A nanobody against an ArpU family phage transcriptional regulator from Paenibacillaceae

Target sequence: MALAWDRYEGQVELFPVATVEEIRAAKSLLSRYRRMQSVVEDIERNGLDGIAPKALARYNAYKLKLQRTDRAIRLIQNEEIRRMIELRYINGLSYTTTVERFYWHRSTVDRKINRGIEAVANTLQMWE

Starting nanobody, numbered sequentially along the chain: EVQLVESGGGQVETGGSLRLSCQASGSNAGKYNPAWFRQRPGKEREFVATIVNVDDIKTYGSSVKGRFTISRDNAKSTVYLQMNSLKPEDTAVYYCYAYLDDDDSWGQGTQVTVSS

Folding the sequences together gives this model.
């Protein structure tokens, strides 16, 4: 592991891990996924004709964030955790509905979802 | 900040081709995403093309898709708009636009005139 800020930062760590702030950012990004997707889809459905310059900037920023988030989710190794993240944040199921889809106690689903968010954060920070 | 300078405009006959250039300079010039807009006589500026630097994703306005191609040369901090099969309706001032987060900048514009 490289010892640069964007490659590797902890000498006691076996591999780079996201900070608390990066995990919080990943959760925020996941929570906004469906709103960003709706904006992108609306613009693409209507086309870019007549798009204002600032709206173009937002469209491309959202599209890039969605792409990176999709890739980070695909890289979650545990299939069940990946599915929980998809249901919760991509399909937009409520927390309660998501828990009902699995044969685990609520606290176990909480822990697995949190692990999924951490995995997304770890992947996203590697691309920063 | 980024400063943008367009070049390559001029007069061309219907069916002809032109290549516009936009050279970027200044701090963070390589991080900005380029776009082309144009302003036809009596109209507002309208979107022509953009390329997102990270993934090289290219998007075009419907009236130019298939005829225009946006590209870039990172070593020269320059973005290009190759305009083929030009029509009189393409007559406009073409502007380079650069954006990154909340920052944006415009070039001065270059005139393209397509004669019958």
């Amino acid at each position: 592991m490289a010892l640069a800020w964007d490659r590797y930062e902890g000498q006691v760590e076996l591999f780079p891990v996201a900070t608390v702030e990066e995990i919080r950012a990943a959760k925020s990004l996941l929570s906004r996924y469906r709103r960003m997707q709706s904006v992108v889809e609306d613009i693409e459905r209507n086309g870019l004709d007549g798009i204002a310059p600032k709206a173009l900037a937002r469209y491309n920023a959202y599209k890039l964030k969605l792409q990176r988030t999709d890739r980070a989710i695909r890289l979650i190794q545990n299939e069940e955790i990946r599915r929980m993240i998809e249901l919760r944040y991509i399909n937009g199921l409520s927390y309660t509905t998501t828990v009902e889809r699995f044969y685990w106690h609520r606290s176990t689903v909480d822990r697995k979802i949190n692990r999924g968010i951490e995995a997304v954060a770890n992947t996203l920070q590697m691309w920063e | 900040e980024v400063q943008l300078v367009e070049s390559g405009g001029g007069q061309v006959e219907t069916g002809g081709s032109l290549r516009l250039s936009c050279q970027a300079s200044g701090s963070n010039a390589g991080k900005y995403n380029p776009a082309w807009f144009r302003q036809r006589p009596g109209k507002e500026r309208e979107f022509v093309a953009t390329i997102v630097n990270v993934d090289d994703i290219k998007t075009y306005g419907s009236s130019v898709k298939g005829r225009f191609t946006i590209s870039r040369d990172n070593a020269k901090s320059t973005v290009y708009l190759q305009m083929n099969s030009l029509k009189p309706e393409d007559t406009a001032v073409y502007y380079c636009y650069a954006y990154l987060d909340d920052d944006d900048s415009w070039g001065q514009g270059t005139q393209v005139t397509v004669s019958s």

All structures and binding effects described here were computed, not measured.

1. The first variant paired Tyr32Phe in CDR1 with Val54Ser in CDR2 and was about level with the starting design by the score. Neither aromatic side chain at position 32 made steady contact with the target. Val54 had rested against the target's Leu64, whereas serine hydrogen-bonded to its Arg68. Elsewhere, the binder's Thr50 gained a hydrogen bond to the target's Asn60, Val52 and Ile57 reached the target's Leu64 and Gln67, respectively, and Tyr99 lost its packing against the target's Leu56. These changes apparently balanced out, and the starting design remained the baseline.

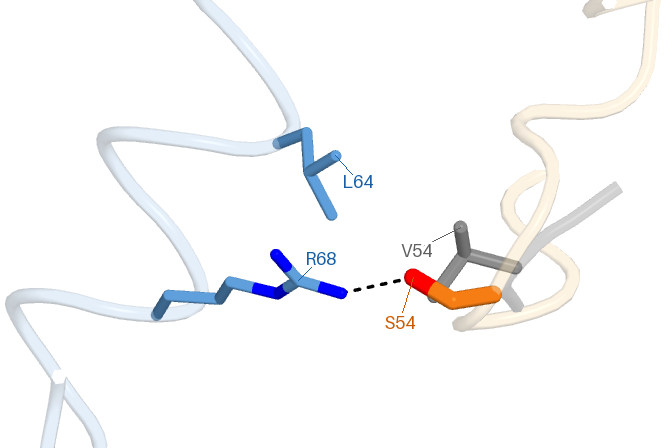
Val54Ser beside the target's Leu64 and Arg68, with the old side chain in gray, the new one in orange and target residues in blue. Only one of the repeated predictions is pictured each time, with dashes for its possible hydrogen bonds; only those that persist from model to model count as bonds in the text.

2. Tyr32Phe alone made no appreciable difference in silico. Removing the hydroxyl from a ring that did not engage the target gave little to gain or lose. The binder's Tyr99 again slipped off the target's Leu56, with no evident penalty, and the baseline stood.

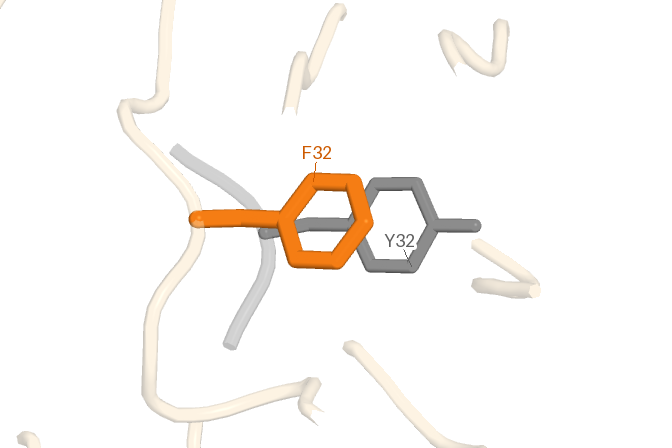
Tyr32Phe, with no target residue close enough to be drawn.

3. Combining Thr50Pro and Val54Leu in CDR2 gave a variant that was disfavored by the calculation. Thr50 had lain against the target's Leu56 and Val54 against its Leu64, but the variant could not be placed reliably on the target, so its contacts were unknown. Proline lacks a backbone NH and may have disturbed the strand leading into the loop, although the larger leucine could also have been responsible. Both mutations were dropped.

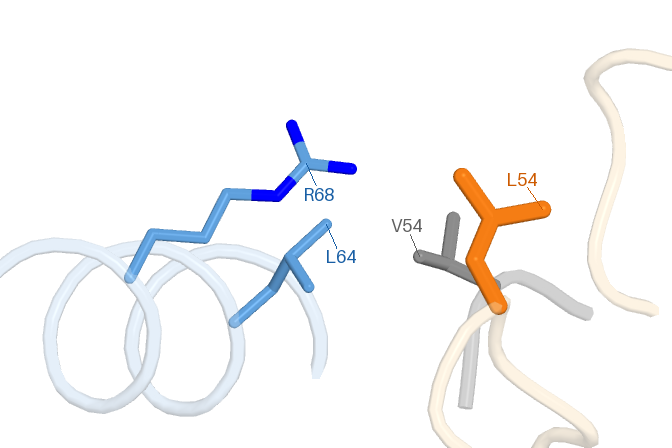
Val54Leu, shown with the target's Leu64 and Arg68.

4. With Asp104Glu in CDR3, predicted binding was essentially unchanged. Aspartate had formed a salt bridge with the target's Lys54, and the longer glutamate preserved it while adding some packing against the lysine. The binder's Tyr99 lost its contact with the target's Leu56. Either acid seemed to serve, and Asp104 stayed.

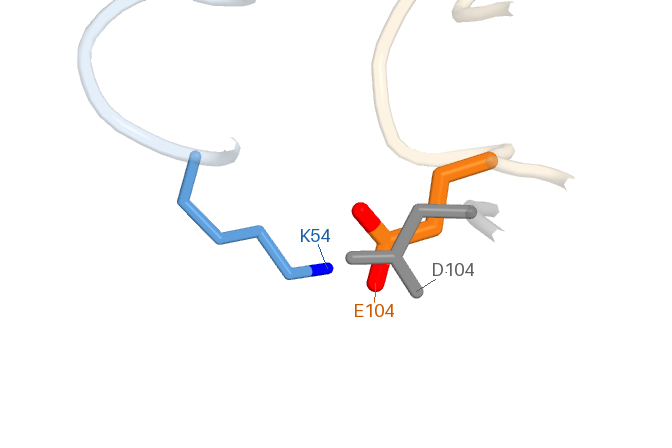
Asp104Glu next to the target's Lys54.

5. A variant carrying Tyr32Phe, Asn33Phe and Val54Ser outperformed the baseline in silico. Asn33 had made no steady contact, but phenylalanine lay across the target's Asn60, Ala61 and Leu64, a helical surface where the small alanine leaves room for a ring. Phe32 and Ser54 had no persistent partners. The new contacts of the binder's Thr50, Val52 and Ile57 seen in variant 1 returned, while Tyr99 gave up the target's Leu56 and Asn60. Since the other two mutations had been neutral together, Asn33Phe appeared to make the difference in this background. All three entered the new baseline.

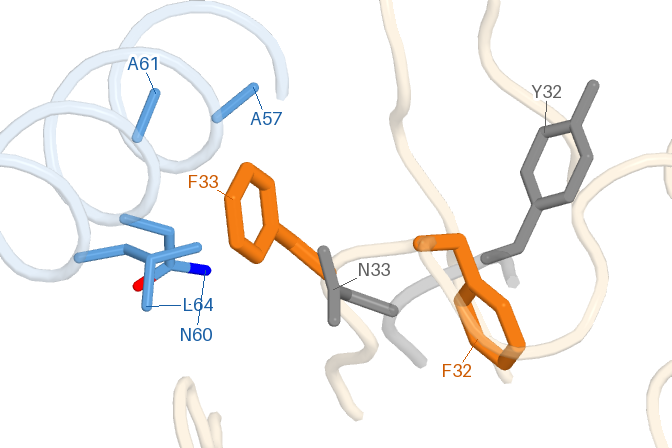
Asn33Phe and Tyr32Phe, shown with the target's Ala57, Asn60, Ala61 and Leu64.

6. Ala35Asp, in CDR1, was far inferior by the score. The alanine had only grazed the target's Leu56, and with aspartate no dependable binding arrangement emerged. A likely explanation was that a carboxylate beside this leucine would have to shed water without finding a compensating partner. Alanine was retained.

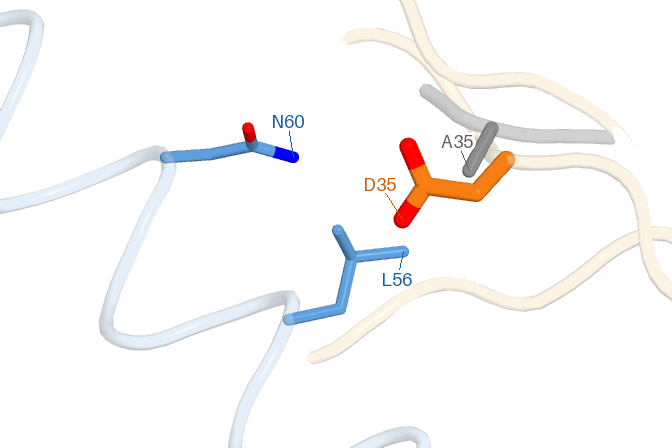
Ala35Asp near the target's Leu56 and Asn60.

7. The calculation neither favored nor disfavored Phe33Gln. The ring's packing against the target's Asn60, Ala61 and Leu64 gave way to glancing contacts of glutamine with Asn60 and Leu64. The contacts did not explain why this cost so little, and the result cautioned against attributing the gain in variant 5 to aromatic packing alone. The baseline kept Phe33.

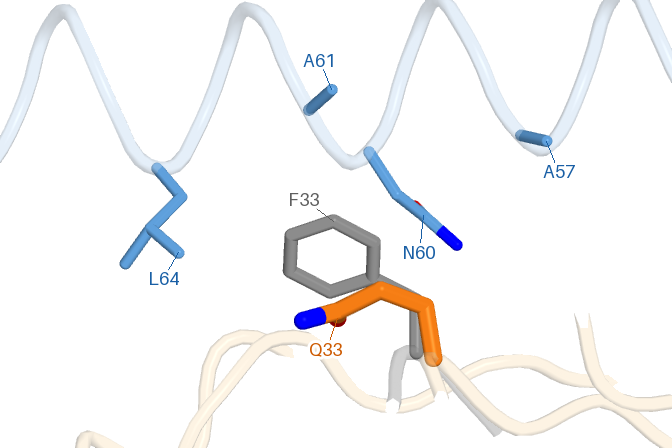
Phe33Gln opposite the target's Ala57, Asn60, Ala61 and Leu64.

8. Pro34Met in CDR1 and Asp103Asn in CDR3 were together expected to help binding. Pro34 had brushed the target's Asn60, whereas methionine made no steady contact, nor did either residue at position 103. Replacing proline may have relaxed the CDR1 backbone, and asparagine removed a charge from an acidic stretch of CDR3, but the contacts offered no explanation and neither mutation was tested alone. Both were carried forward.

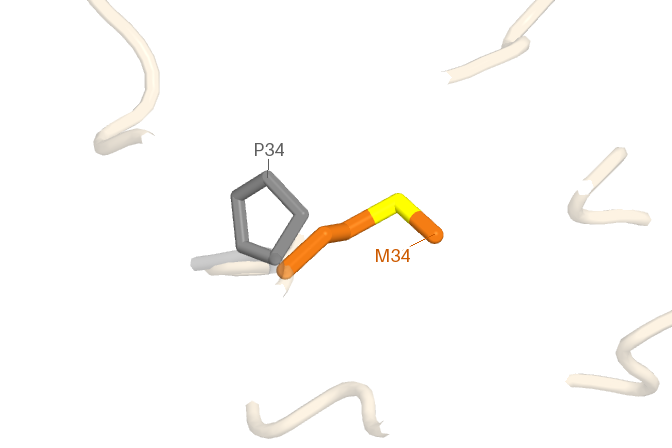
Pro34Met, with no target residue near enough to be shown.

9. Lys58Thr, in CDR2, proved superior by the score. Neither lysine nor threonine engaged the target, but the contacts of CDR1 shifted. The binder's Phe32 now packed against the target's Asn60 and Ala61, while Phe33 left Ala61 and reached Leu56, lying over the target's Leu56, Ala57 and Asn60. The benefit was thus probably indirect, with the two rings sharing one face of the helix. This variant became the baseline.

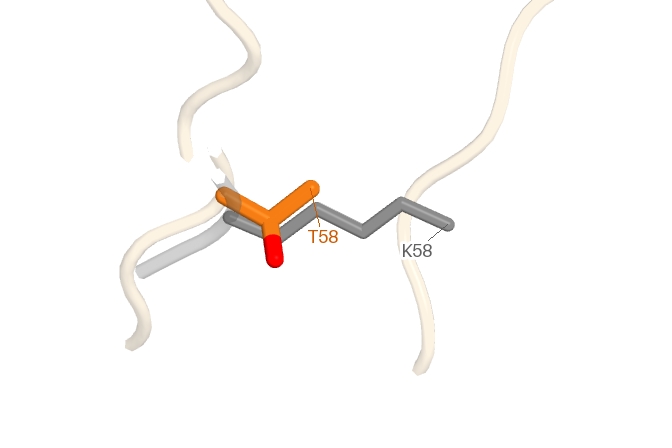
Lys58Thr, with no target residue within drawing range.

10. Phe33Gln, tried on this newer baseline, underperformed by a wide margin in silico. Glutamine kept none of the ring's contacts with the target's Leu56, Ala57 and Asn60. The binder's Phe32 also came away from the target's Asn60 and Ala61, and framework residue Phe47 lost a backbone-to-backbone hydrogen bond with the target's Asp49. The contrast with variant 7 suggested that Phe33 had become important once the surrounding interface rearranged: the same mutation can be harmless in one background and costly in another. It was not adopted.

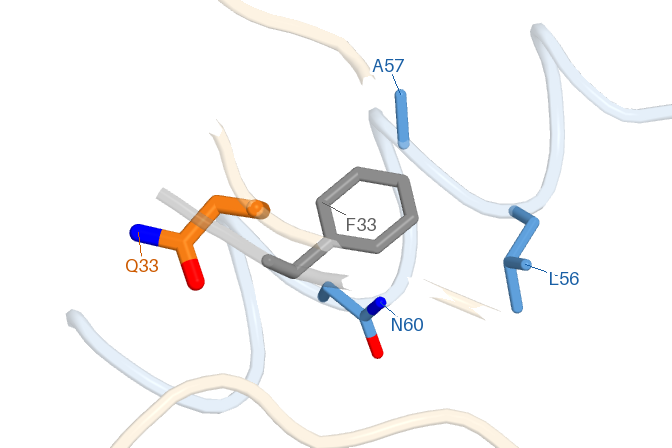
Phe33Gln, shown with the target's Leu56, Ala57 and Asn60.

11. Phe33His was strongly disfavored by the calculation. Histidine abandoned the patch formed by the target's Leu56, Ala57 and Asn60 and only skimmed its Leu64. The same contacts of the binder's Phe32 and Phe47 disappeared, and new packing of Asp55 against the target's Gln67 and of Tyr99 against its Asn60 did not compensate. A smaller, more polar ring was evidently no substitute in this setting, so the baseline was unchanged.

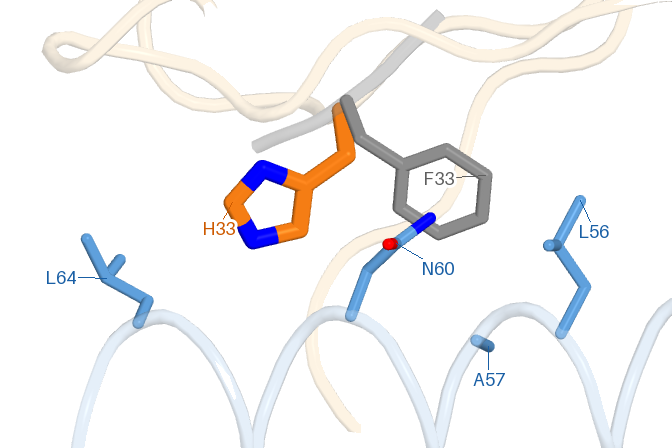
Phe33His, shown with the target's Leu56, Ala57, Asn60 and Leu64.

12. Restoring the original residue with Phe33Asn was expected to hurt binding badly. Asparagine found no steady partner where the ring had covered the target's Leu56, Ala57 and Asn60, and the binder again lost the Phe32 packing and the Phe47 backbone hydrogen bond. The shared pattern among these polar replacements suggested that, in this baseline, a large nonpolar side chain at position 33 helped seat the rest of the interface. Phenylalanine stayed.

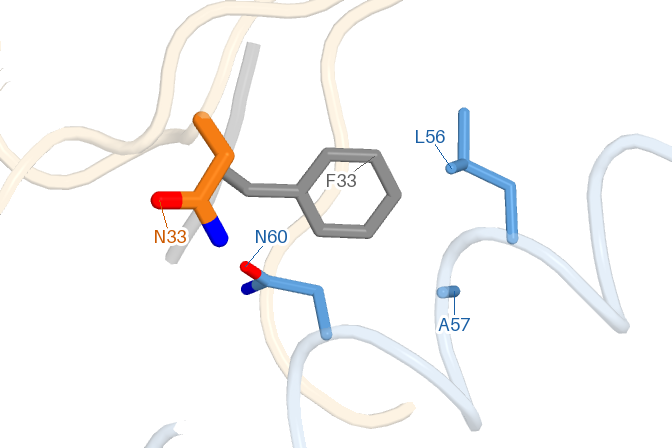
Phe33Asn across from the target's Leu56, Ala57 and Asn60.

13. The CDR2 pair Asp55Ala and Ile57Leu was inferior by the score. Asp55 had packed against the target's Leu64 and formed salt bridges with its Arg68 and Arg71, all of which alanine forfeited. Ile57 had touched the target's Lys63, Leu64 and Gln67, but the differently branched leucine reached only Lys63. In CDR1, Phe32 disengaged and Phe33 moved from the target's Leu56 back toward Ala61 and Leu64. Lost charge pairing and poorer fit were both plausible causes and could not be separated. Neither mutation was kept.

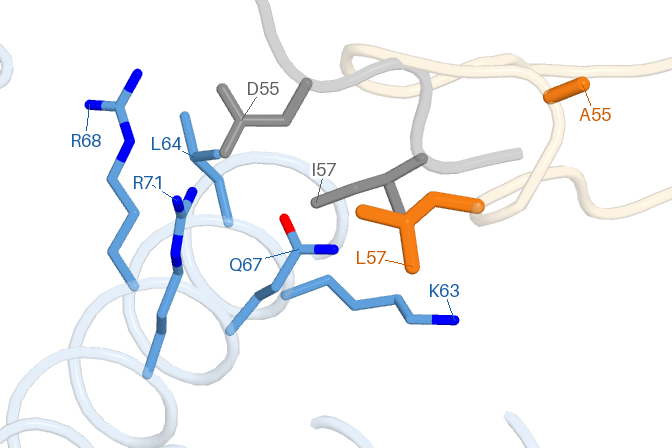
Ile57Leu and Asp55Ala, shown with the target's Lys63, Leu64, Gln67, Arg68 and Arg71.

14. The charge reversal Asp104Lys underperformed in silico. By this stage Asp104 no longer held a steady salt bridge with the target's Lys54, and the new lysine made no lasting contact either, though the binder's Phe32 lost its packing against the target's Asn60 and Ala61. Longer-range repulsion from the target's Lys54 might have contributed, which would fit the earlier tolerance of glutamate. The baseline retained aspartate.

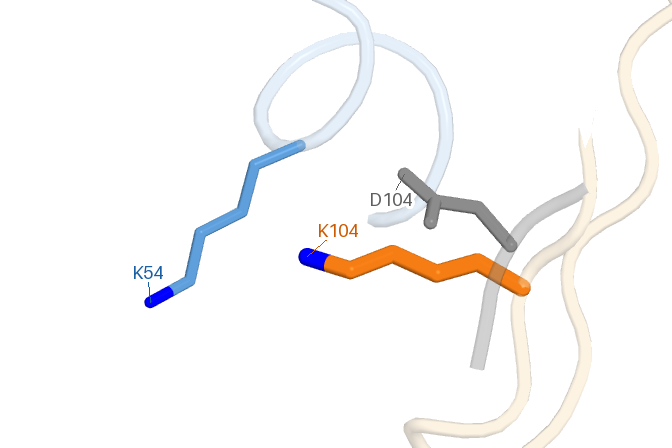
Asp104Lys near the target's Lys54.

15. The calculation favored Lys31Ile in CDR1. Neither side chain touched the target steadily, and the only new feature was the approach of the binder's Glu46 to the target's Asp49, a pairing of like charges that would not be expected to help. The contacts therefore left the gain unexplained, although an effect on loop shape or overall charge was possible. The mutation was kept.

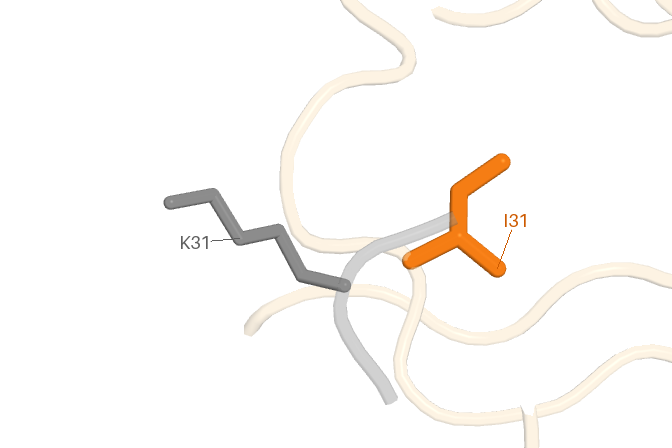
Lys31Ile, with no target residue close enough to appear.

This last variant was the best of the run, far superior to the start by the score and with a confidently predicted interface. It carried Lys31Ile, Tyr32Phe, Asn33Phe, Pro34Met, Val54Ser, Lys58Thr and Asp103Asn.

Final sequence: EVQLVESGGGQVETGGSLRLSCQASGSNAGIFFMAWFRQRPGKEREFVATIVNSDDITTYGSSVKGRFTISRDNAKSTVYLQMNSLKPEDTAVYYCYAYLDDNDSWGQGTQVTVSS

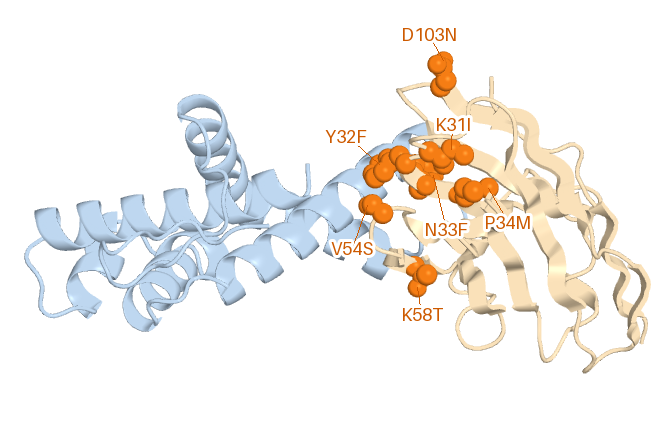
The final complex, with the target in pale blue, the binder in pale orange and side chains that differ from the start as orange spheres.

For this target, the predictions favored nonpolar cover over the helical face running from its Pro53 through Leu56 and Ala57 to Asn60 and Ala61. The binder's Phe33 was the best-supported requirement in the later designs, with Phe32 alongside it. Phe37, Tyr97 and Trp106 surrounded the target's Pro53, and Tyr99 covered its Ala57. At the neighboring target loop, the binder's Phe47 packed against Leu48 and Ile51, and both its backbone and Ser62 hydrogen-bonded to the target's Asp49. These aromatic framework and CDR3 contacts, like that of Ser62, were modelled but never tested by mutation.

In CDR2, the predictions favored a mixture of polar and branched side chains. Thr50 and Val52 met the target's Asn60, Thr59 met its Leu48 and Tyr59, and Ile57 fitted against its Lys63, Leu64 and Gln67. An acid at binder position 55 faced the target's Arg68 and Arg71, and Ser54 also hydrogen-bonded to Arg68 in the final model, though without demonstrated benefit. The calculations argued against polar replacements for Phe33 once both CDR1 rings were engaged, an aspartate at 35, a lysine at 104, and the pairs Thr50Pro with Val54Leu and Asp55Ala with Ile57Leu. They also favored several mutations with no direct target contact, so positions bordering the interface deserved attention too.